# Minibinder variants against a Streptomyces decarboxylase

Target decarboxylase, possibly a single domain of the enzyme: MRRIGHLVPSPSIGVERWSGQICRSVAIEAAHPVARTALPDVLCGPAIAPSQSGELTRSAALLADAGVDAVVWSGSSSDLHGVAHGRAVARRIEEVAGVPASTVTLGQLGLLARRGLTSLALVSPGSGQVAGRLADTYLAAGFTVVSVTALGLATAREAAELPVSRLRRMLAGADAPDAQCLVVTGTELPVAPVAALLERELGKPVYDGARVAIRTGLDLLGLAVDAPEWGELFSVQRHAGVCCDH

Starting minibinder, 68 residues: DIVTFRPVDTGVIFFVEKTDRDPDDDLDYPYELFVPKSQLAPGISFYELFDMFDKNKKNPDKIKKYRR

The two are predicted to dock like this:
Amino acid sequence: MRRIGHLVPSPSIGVERWSGQICRSVAIEAAHPVARTALPDVLCGPAIAPSQSGELTRSAALLADAGVDAVVWSGSSSDLHGVAHGRAVARRIEEVAGVPASTVTLGQLGLLARRGLTSLALVSPGSGQVAGRLADTYLAAGFTVVSVTALGLATAREAAELPVSRLRRMLAGADAPDAQCLVVTGTELPVAPVAALLERELGKPVYDGARVAIRTGLDLLGLAVDAPEWGELFSVQRHAGVCCDH
Amino acid sequence: DIVTFRPVDTGVIFFVEKTDRDPDDDLDYPYELFVPKSQLAPGISFYELFDMFDKNKKNPDKIKKYRR
């Protein structure tokens, strides 16, 4: 059994909500230990960098005690401080936990590159200021950000409890025809159960933080994925007759 | 409110969708605002664009509201 650890902001439940169901669908026997960090809700709180808190080191050590094979920082706060900061977060986790580590945003950026995607529409659950900083991170990484939508939700709980039918309509309305994909930031919006439906409706991939965090953990272990019911993110990719999903 | 902005060759379009509609408020409808490139600092970031929108939503001359 593999053990894929996730470090999360204290109010976040998105990864633990969906990880078991998704891993059963990809036929991977895994446990998903979660260690919380006492970071504020980034939807409406100050943009505190994880490296500015001793919580990262302490929580990574707790995951190491659980014998994890890999660790993902599964929060959006590192994204507000750019790609270099995200790499530093991942390196610090590796130093403490002694296993491969990444962040949800590094995972997203790597995924876009591997899929040859260069343009995106960005949707963020919180404020315009947060959405703008996240968009700047993607721009600085070399992607075209066609549009930026801030949903204006106040808390992680409000995002998690958004009715799925309302979320589906909001995301469909936030699509931009000239974007190659839709990127939904944060881990709390319940995109997972509607991702495949949205992708069929929009004709393009839909990525969200919870599913990307889970996929990133699988990628760190070199585990193959084939569960298209959870969207393009978990589908086998083909390039000129070659499967190259790792 | 749900706020979307979209950079285009000639400037930036802001689209605002009201989530709590007051039927007695004439300004409580979805609206679109266009800011020409001539009014934007070169190299303006997405964060700065949202900050500019937030600071100027009380100055109608800089944020023209109309329905599309």
């Amino acid at each position: 059994m593999r053990r894929i650890g996730h470090l999360v902001p204290s109010p976040s439940i998105g990864v633990e909500r969906w990880s078991g169901q998704i891993c059963r669908s990809v036929a991977i026997e895994a446990a998903h230990p979660v260690a919380r960090t006492a970071l504020p809700d980034v939807l409406c709180g100050p943009a505190i960098a994880p490296s500015q808190s001793g919580e990262l080191t302490r929580s990574a050590a707790l995951l190491a005690d659980a014998g994890v094979d890999a660790v993902v920082w599964s929060g959006s706060s590192s994204d507000l401080h750019g790609v270099a900061h995200g790499r530093a977060v991942a390196r610090r986790i590796e130093e403490v936990a002694g296993v491969p580590a990444s962040t949800v945003t590094l995972g997203q950026l790597g995924l876009l590159a591997r899929r040859g995607l260069t343009s995106l529409a960005l949707v963020s659950p919180g404020s315009g200021q947060v959405a703008g900083r996240l968009a700047d991170t993607y721009l600085a990484a070399g992607f075209t950000v066609v549009s930026v939508t801030a949903l204006g939700l106040a808390t992680a709980r409000e995002a998690a409890e958004l009715p799925v039918s309302r979320l589906r309509r909001m995301l469909a309305g936030a699509d931009a025809p000239d974007a190659q994909c839709l990127v939904v930031t944060g881990t709390e919006l319940p995109v997972a159960p509607v991702a495949a439906l949205l992708e069929r409706e929009l004709g393009k991939p839909v990525y969200d933080g919870a599913r990307v965090a889970i996929r990133t953990g699988l990628d760190l272990l070199g585990l193959a994925v084939d569960a298209p019911e959870w969207g393009e993110l978990f589908s086998v990719q083909r390039h000129a007759g070659v499967c190259c999903d790792h | 409110d749900i706020v979307t902005f979209r950079p285009v060759d000639t400037g930036v379009i802001f689209f605002v969708e009201k989530t709590d509609r007051d039927p007695d408020d004439d300004l409580d409808y979805p609206y679109e605002l266009f800011v020409p490139k001539s009014q934007l600092a070169p190299g303006i970031s997405f964060y700065e664009l949202f900050d500019m929108f937030d600071k100027n939503k009380k100055n109608p001359d800089k944020i023209k509201k109309y329905r599309r």

The site on the target consists of a strand, Ser147 to Ala150, and a neighbouring helix that presents residues from Gly128 to Leu139. The binder's first strand pairs with the target strand through backbone hydrogen bonds, Val3 to Ala150 and Phe5 to Val148. Along this pairing, binder Ile2 rests against target Leu151 and Met170, Thr4 hydrogen-bonds to Thr149, and Arg6 forms a salt bridge with Asp178. The binder's first helix lays Phe46, Tyr47 and Phe50 against the target helix.

All structures and outcomes here are computer predictions, not measurements. Each design is compared with the baseline, the best sequence up to that point. Residues numbered above 100 always belong to the target, and the others to the binder.

## Phe46Trp

Swapping Phe46 for tryptophan leaves computed binding about where it was, so the starting sequence remains the baseline. Phe46 lies between the target's helix and strand, touching Gly132, Ala135, Asp136, Leu139, Val145 and Val148. The indole keeps most of these neighbours and the backbone hydrogen bond to Asp136, but trades Leu139 for Ser147. Binder Phe5 also stops resting against Val148. The larger ring seems to redistribute contact without adding anything useful.

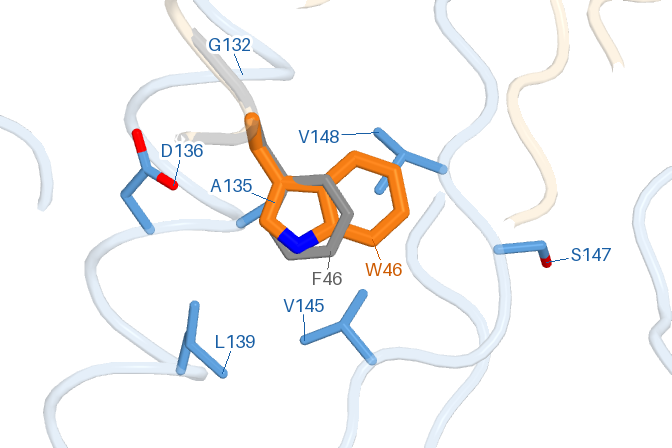
Phe46Trp, with the old side chain in gray, the new one in orange, and target residues including Ala135, Leu139, Ser147 and Val148 in blue. Each close-up shows one of several predicted models, with close polar atoms joined by dashes; the text goes by what most predictions agree on, which may be fewer bonds.

## Ser45Asn/Asp51Glu

The Ser45Asn/Asp51Glu design ranks level with the baseline and is not kept. Ser45, in the loop before the binder's first helix, only grazes target Asp136, and the longer asparagine makes fuller contact with it. Position 51, in the helix, has no lasting partner on the target with either acid. Elsewhere, packing is lost between Phe5 and Val148 and between Phe46 and Asp136, which may offset what the asparagine adds.

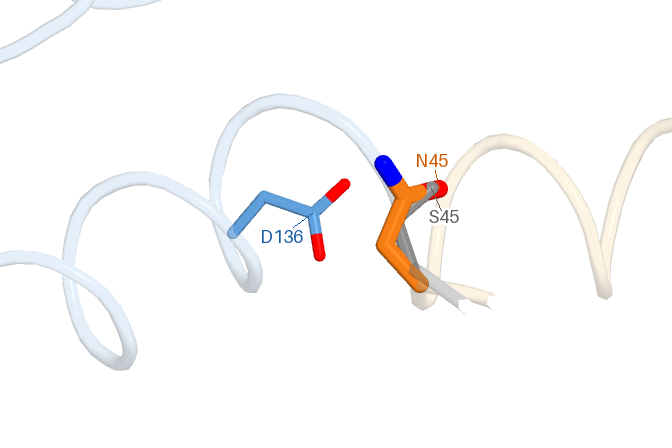
Ser45Asn beside target Asp136.

## Arg6Val/Tyr47Ala

Computed binding goes down with Arg6Val/Tyr47Ala, and both swaps are dropped. Valine on the binder's first strand cannot form the salt bridge to target Asp178 and merely brushes Val146 and Ser147. On the helix, alanine retains the contact with Arg133 and the backbone hydrogen bond to Asp136, but no longer reaches Gln129. Either shortened side chain could be responsible, and this design does not separate them.

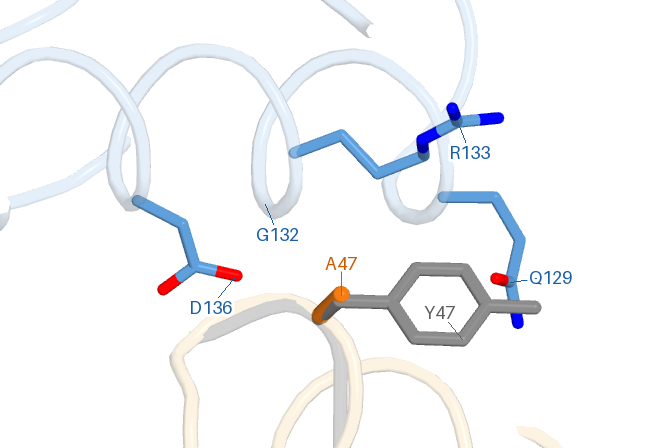
Tyr47Ala with target Gln129, Gly132, Arg133 and Asp136.

## Arg6Pro/Phe46Leu

Arg6Pro/Phe46Leu ranks far worse and is discarded. The binder cannot be placed reliably on the target, so there are no new contacts to compare with the Arg6 salt bridge or the broad footprint of Phe46. Proline lacks an amide hydrogen and restricts the backbone, so it plausibly distorts the strand that pairs with the target. Leucine offers less surface than phenylalanine, but its share of the loss is unknown.

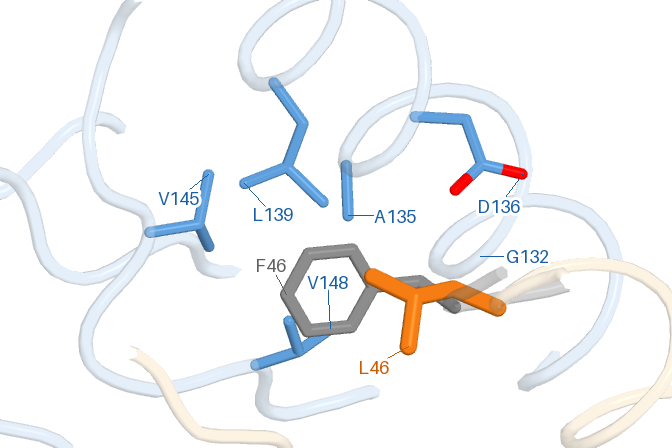
Phe46Leu with target Gly132, Ala135, Asp136, Leu139, Val145 and Val148.

## Phe46Met/Phe50Val

Phe46Met/Phe50Val is predicted to make little difference to binding, and the baseline stands. Of the target residues around Phe46, methionine still lies against Gly132 and Ala135, and the backbone bond to Asp136 survives. Phe50 spans Gly128, Gly132 and Val148, whereas valine reaches only Gly128. Binder Thr4 also loses its packing against Thr149. The thinner contacts do not explain the unchanged rank, which suggests that these aromatic rings are not essential.

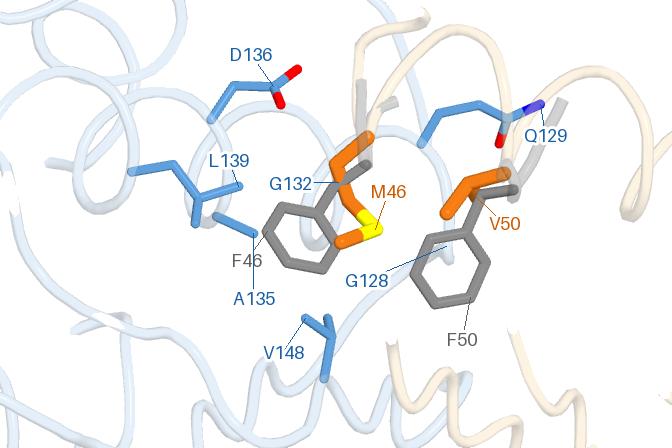
Phe46Met and Phe50Val with target residues including Gly128, Gly132, Ala135 and Val148.

## Arg6Tyr

On its own, Arg6Tyr is predicted to impair binding, so arginine stays. The tyrosine settles against Ser147 on the target strand, and the salt bridge to Asp178 in the nearby loop disappears. In this baseline, a neutral ring against a small polar residue appears to be a poor exchange for the charge pair.

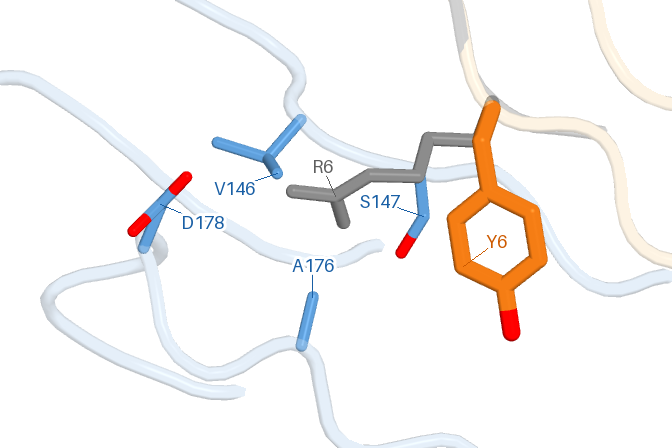
Arg6Tyr with target Val146, Ser147, Ala176 and Asp178.

## Asp1Pro

Computed binding goes up with Asp1Pro, which becomes the baseline. The binder's first residue sits just ahead of the pairing strand and only skims target Ala150, Leu151 and Gly152, both before and after the swap. The contacts therefore do not account for the gain. Proline may restrain the chain where it enters the strand, or removing a negative charge may help.

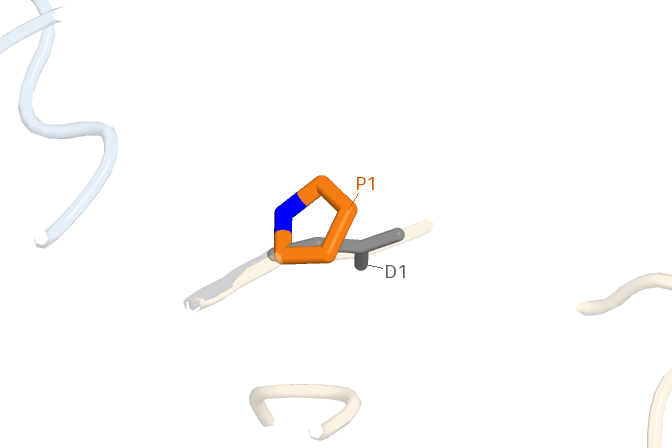
Asp1Pro, with no target residue near enough to be shown.

## Tyr47Leu

Tyr47Leu ranks about the same as the new baseline and is not carried forward. Like tyrosine, leucine lies against target Gln129 and Arg133 and keeps the backbone hydrogen bond to Asp136. Around it, binder Phe50 exchanges Gly132 and Val148 for Gln129, and binder Arg21 comes into contact with Glu158. A medium-sized aliphatic side chain seems able to cover this part of the target helix about as well as a ring.

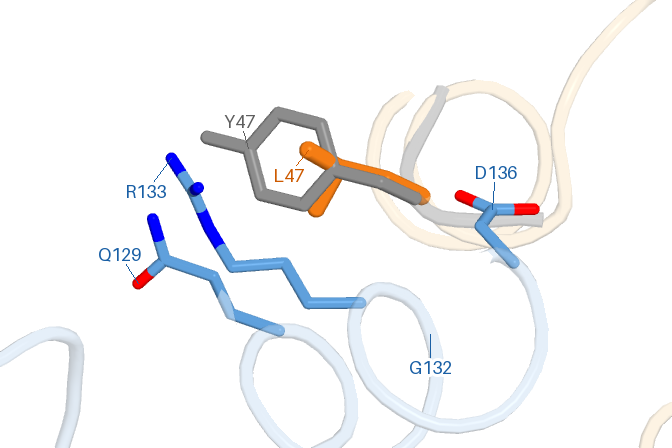
Tyr47Leu alongside target Gln129, Gly132, Arg133 and Asp136.

## Phe5Ile

Phe5Ile is predicted to stabilize the complex and joins Pro1 in the baseline. Isoleucine keeps the backbone hydrogen bond to target Val148 but gives up the ring's packing against that residue. The gains appear elsewhere: Tyr47 reaches Gly132, Phe50 reaches Ala131, and the salt bridge from Arg6 to Asp178, which had lapsed in the Asp1Pro model, returns. Phe46 loses its packing against Asp136.

Beta-branched residues favor strand geometry, so isoleucine may steady the pairing strand. Its smaller size may also let the binder's helix seat differently.

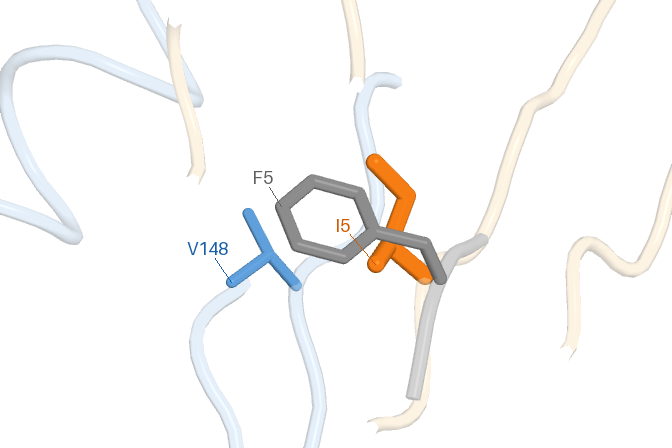
Phe5Ile next to target Val148.

## Phe46Asn

With Phe46Asn, computed binding holds steady, and the baseline keeps phenylalanine. Asparagine stays against target Gly132 and Ala135 but loses the hydrophobic contacts with Leu139, Val145 and Val148. It adds a side-chain hydrogen bond to Asp136 alongside the backbone one, which may compensate. As with tryptophan and methionine, the features that persist are the backbone bond and the cover over Gly132 and Ala135.

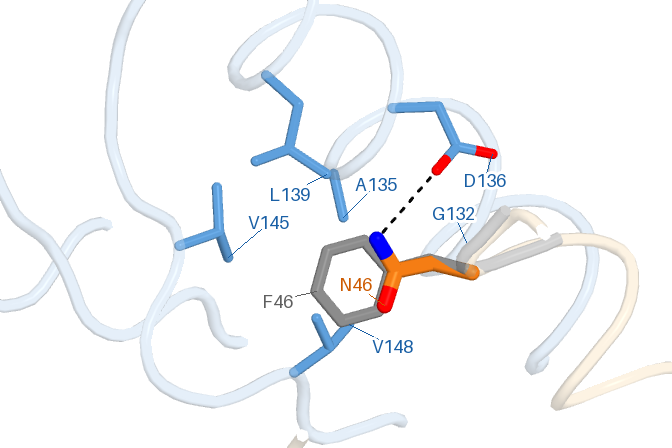
Phe46Asn among target Gly132, Ala135, Asp136, Leu139, Val145 and Val148.

## Arg6Met/Pro7Met

The double swap Arg6Met/Pro7Met ranks neither better nor worse, and is set aside. Met6 rests on target Ser147 in place of the salt bridge to Asp178. Pro7 makes only glancing contact with Val145 and Val146, whereas Met7, which has an amide hydrogen to offer, forms a backbone hydrogen bond with Val146. Longer strand pairing might balance the lost charge pair, or the charge pair might simply matter little in this baseline.

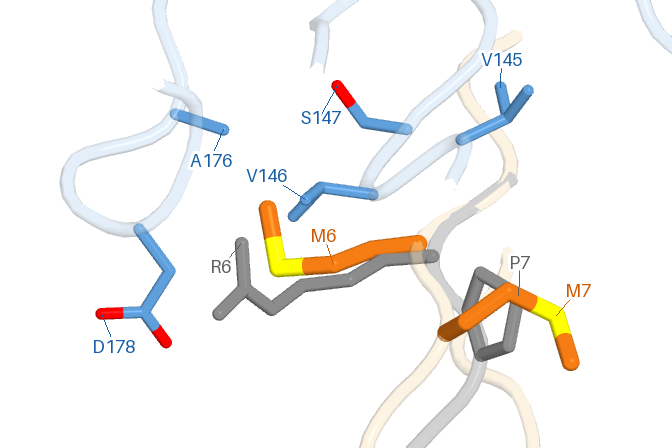
Arg6Met and Pro7Met with target Val145, Val146, Ser147, Ala176 and Asp178.

## Arg6Phe

Arg6Phe has no clear effect on predicted binding, and Arg6 is retained. Phenylalanine loses the salt bridge to target Asp178 and leans on Ser147, much as tyrosine does. Yet tyrosine ranks worse in the starting sequence. Pro1 and Ile5 may make the interface less dependent on the salt bridge, although the comparison cannot distinguish the change of baseline from an effect of the tyrosine hydroxyl.

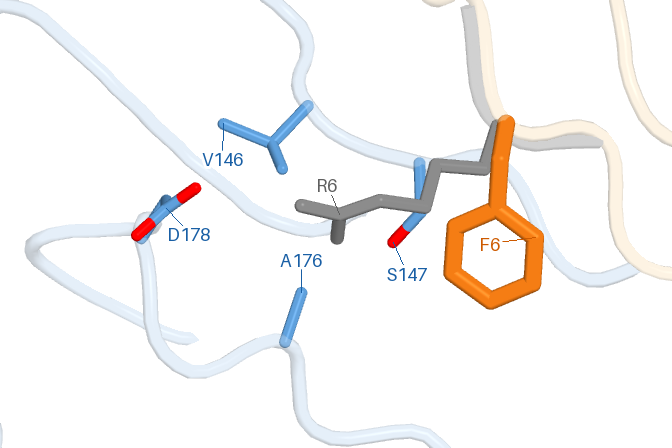
Arg6Phe near target Val146, Ser147, Ala176 and Asp178.

## Arg21Asp

Reversing a charge with Arg21Asp leaves the rank essentially unchanged, and the baseline stays. In the baseline, Arg21 extends from a binder loop to lie against target Glu158 and form a salt bridge with it. Aspartate instead puts a negative charge near that glutamate. The expected penalty does not appear, perhaps because water screens charges at this edge of the interface.

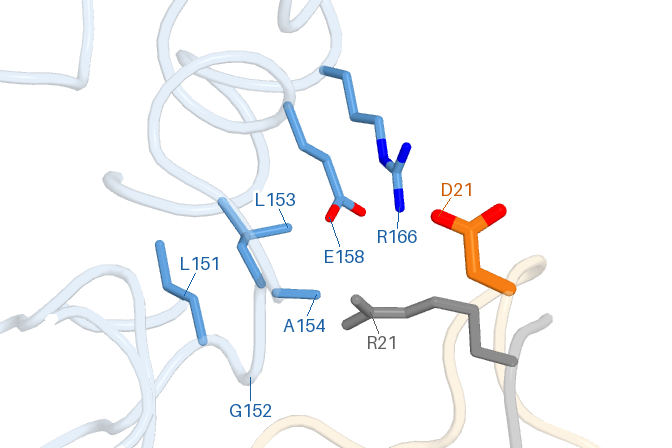
Arg21Asp with target residues including Ala154, Glu158 and Arg166.

## Arg21Asp/Tyr47Lys

Arg21Asp/Tyr47Lys is predicted to leave the complex about as stable as before, and neither swap is adopted. Here Asp21 forms a salt bridge with target Arg166, replacing the one arginine makes with Glu158. The target thus offers this loop a partner of either sign. Lys47 loses the tyrosine's hydrogen bond and packing with Gln129, but keeps Gly132, Arg133 and the backbone bond to Asp136. Its long aliphatic stem probably stands in for part of the ring.

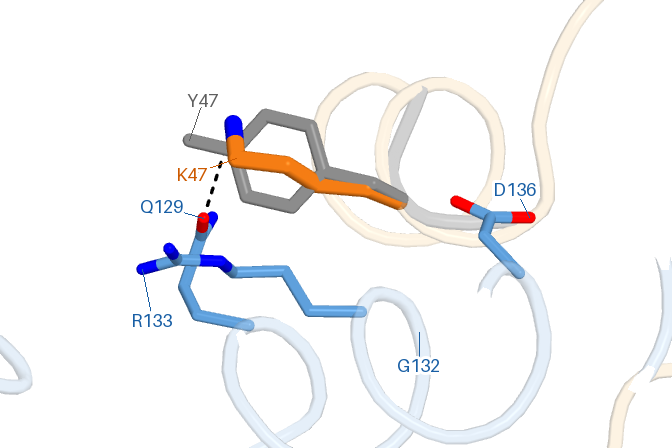
Tyr47Lys with target Gln129, Gly132, Arg133 and Asp136.

## Ser45His

Computed binding hardly moves with Ser45His, so serine remains. Histidine sits against target Asp136, which serine scarcely reaches. Binder Phe46 regains its packing against Asp136, while Tyr47 loses its packing against Gln129. As in the design carrying Asn45, more contact with this aspartate brings no net advantage.

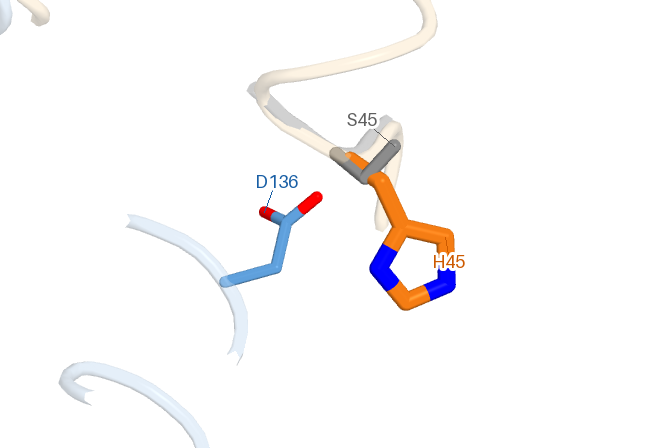
Ser45His beside target Asp136.

## Ile2Leu/Arg21Glu

Ile2Leu/Arg21Glu ranks on a par with the baseline and is not taken forward. On the first strand, leucine keeps the isoleucine's contact with target Leu151 but exchanges Met170 for Thr149. In the loop, Glu21 gives up the arginine's pairing with Glu158 and now lies near it as a like charge, while forming a salt bridge with Arg166. Both swaps look like roughly even trades, though they are assessed only together.

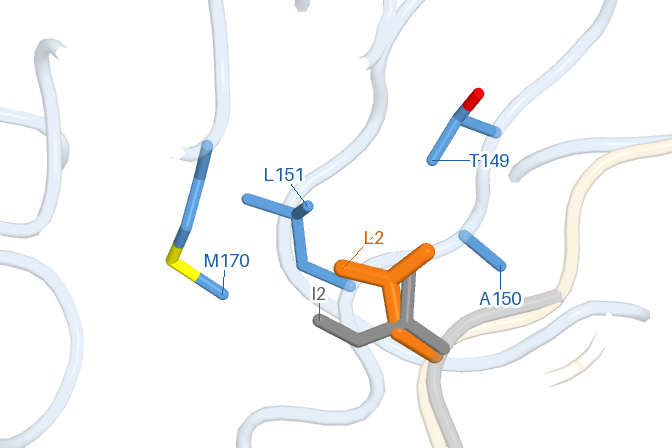
Ile2Leu with target Thr149, Ala150, Leu151 and Met170.

## Arg21Ala

Trimming the side chain with Arg21Ala is predicted neither to improve nor to impair binding, and the baseline is unchanged. Alanine loses the packing and salt bridge with target Glu158 and finds no persistent contact in their place. Together with the acidic variants, this suggests that position 21 contributes little, even when the model shows a salt bridge there.

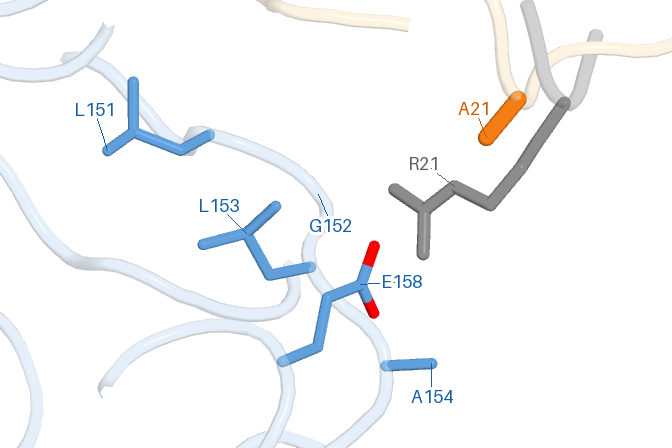
Arg21Ala with target Leu151, Gly152, Leu153, Ala154 and Glu158.

## Phe14Ile/Lys62Trp

Phe14Ile/Lys62Trp ranks better, and both swaps enter the baseline. Position 14 lies on the binder's second strand and position 62 on its second helix. Neither makes sustained contact with the target before or after, so their contacts offer no explanation. A change in the binder's own packing could support the binding face indirectly, but neither swap can be credited alone.

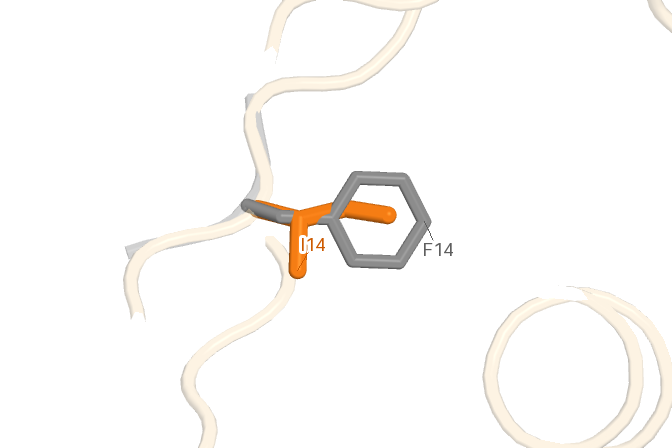
Phe14Ile, with no target residue close enough to appear.

## Asp1Pro/Phe5Ile/Phe14Ile/Lys62Trp

The best design overall: PIVTIRPVDTGVIIFVEKTDRDPDDDLDYPYELFVPKSQLAPGISFYELFDMFDKNKKNPDWIKKYRR

This sequence carries Asp1Pro/Phe5Ile/Phe14Ile/Lys62Trp and ranks far better than the start, with a confidently predicted interface. Of the changed residues, only Ile5 engages the target firmly, and it does so through its backbone.

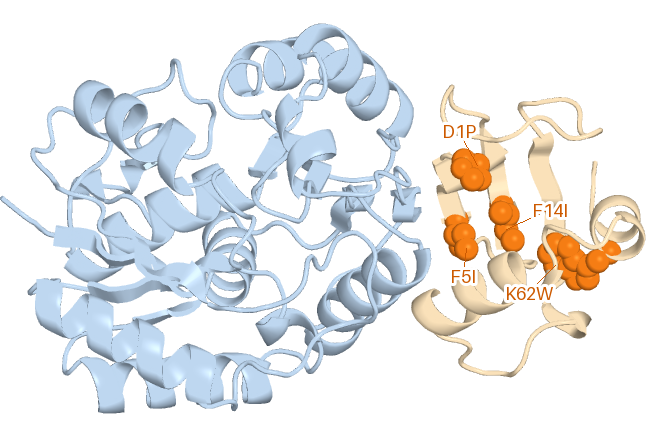
The whole final complex, with the target in pale blue, the binder in pale orange and the side chains that differ from the start as orange spheres.

## What the target wants from a binder

The predictions favor a binder strand paired with the target strand, through the backbone at positions 3 and 5 and through a hydrogen bond from Thr4 to Thr149. Isoleucine is preferred to phenylalanine at position 5, and proline to aspartate at position 1. An aliphatic residue at position 2 covers target Leu151. Away from the interface, Ile14 and Trp62 are favored as a pair.

Binder positions 46, 47 and 50 cover the target helix around Gly128, Gly132 and Ala135, with the backbone at 46 and 47 bonded to Asp136. Aromatic side chains suit this patch of small residues, but several smaller or polar replacements rank about as well. Loop positions 21 and 45 show no clear preference.

Arginine, facing target Asp178, is the safest choice at position 6, although designs with phenylalanine or methionine there hold their rank once Pro1 and Ile5 are present. The predictions argue against Arg6Tyr in the starting sequence, against shortening positions 6 and 47 together, and most strongly against Arg6Pro/Phe46Leu, where a proline beside the paired backbone is the likelier cause.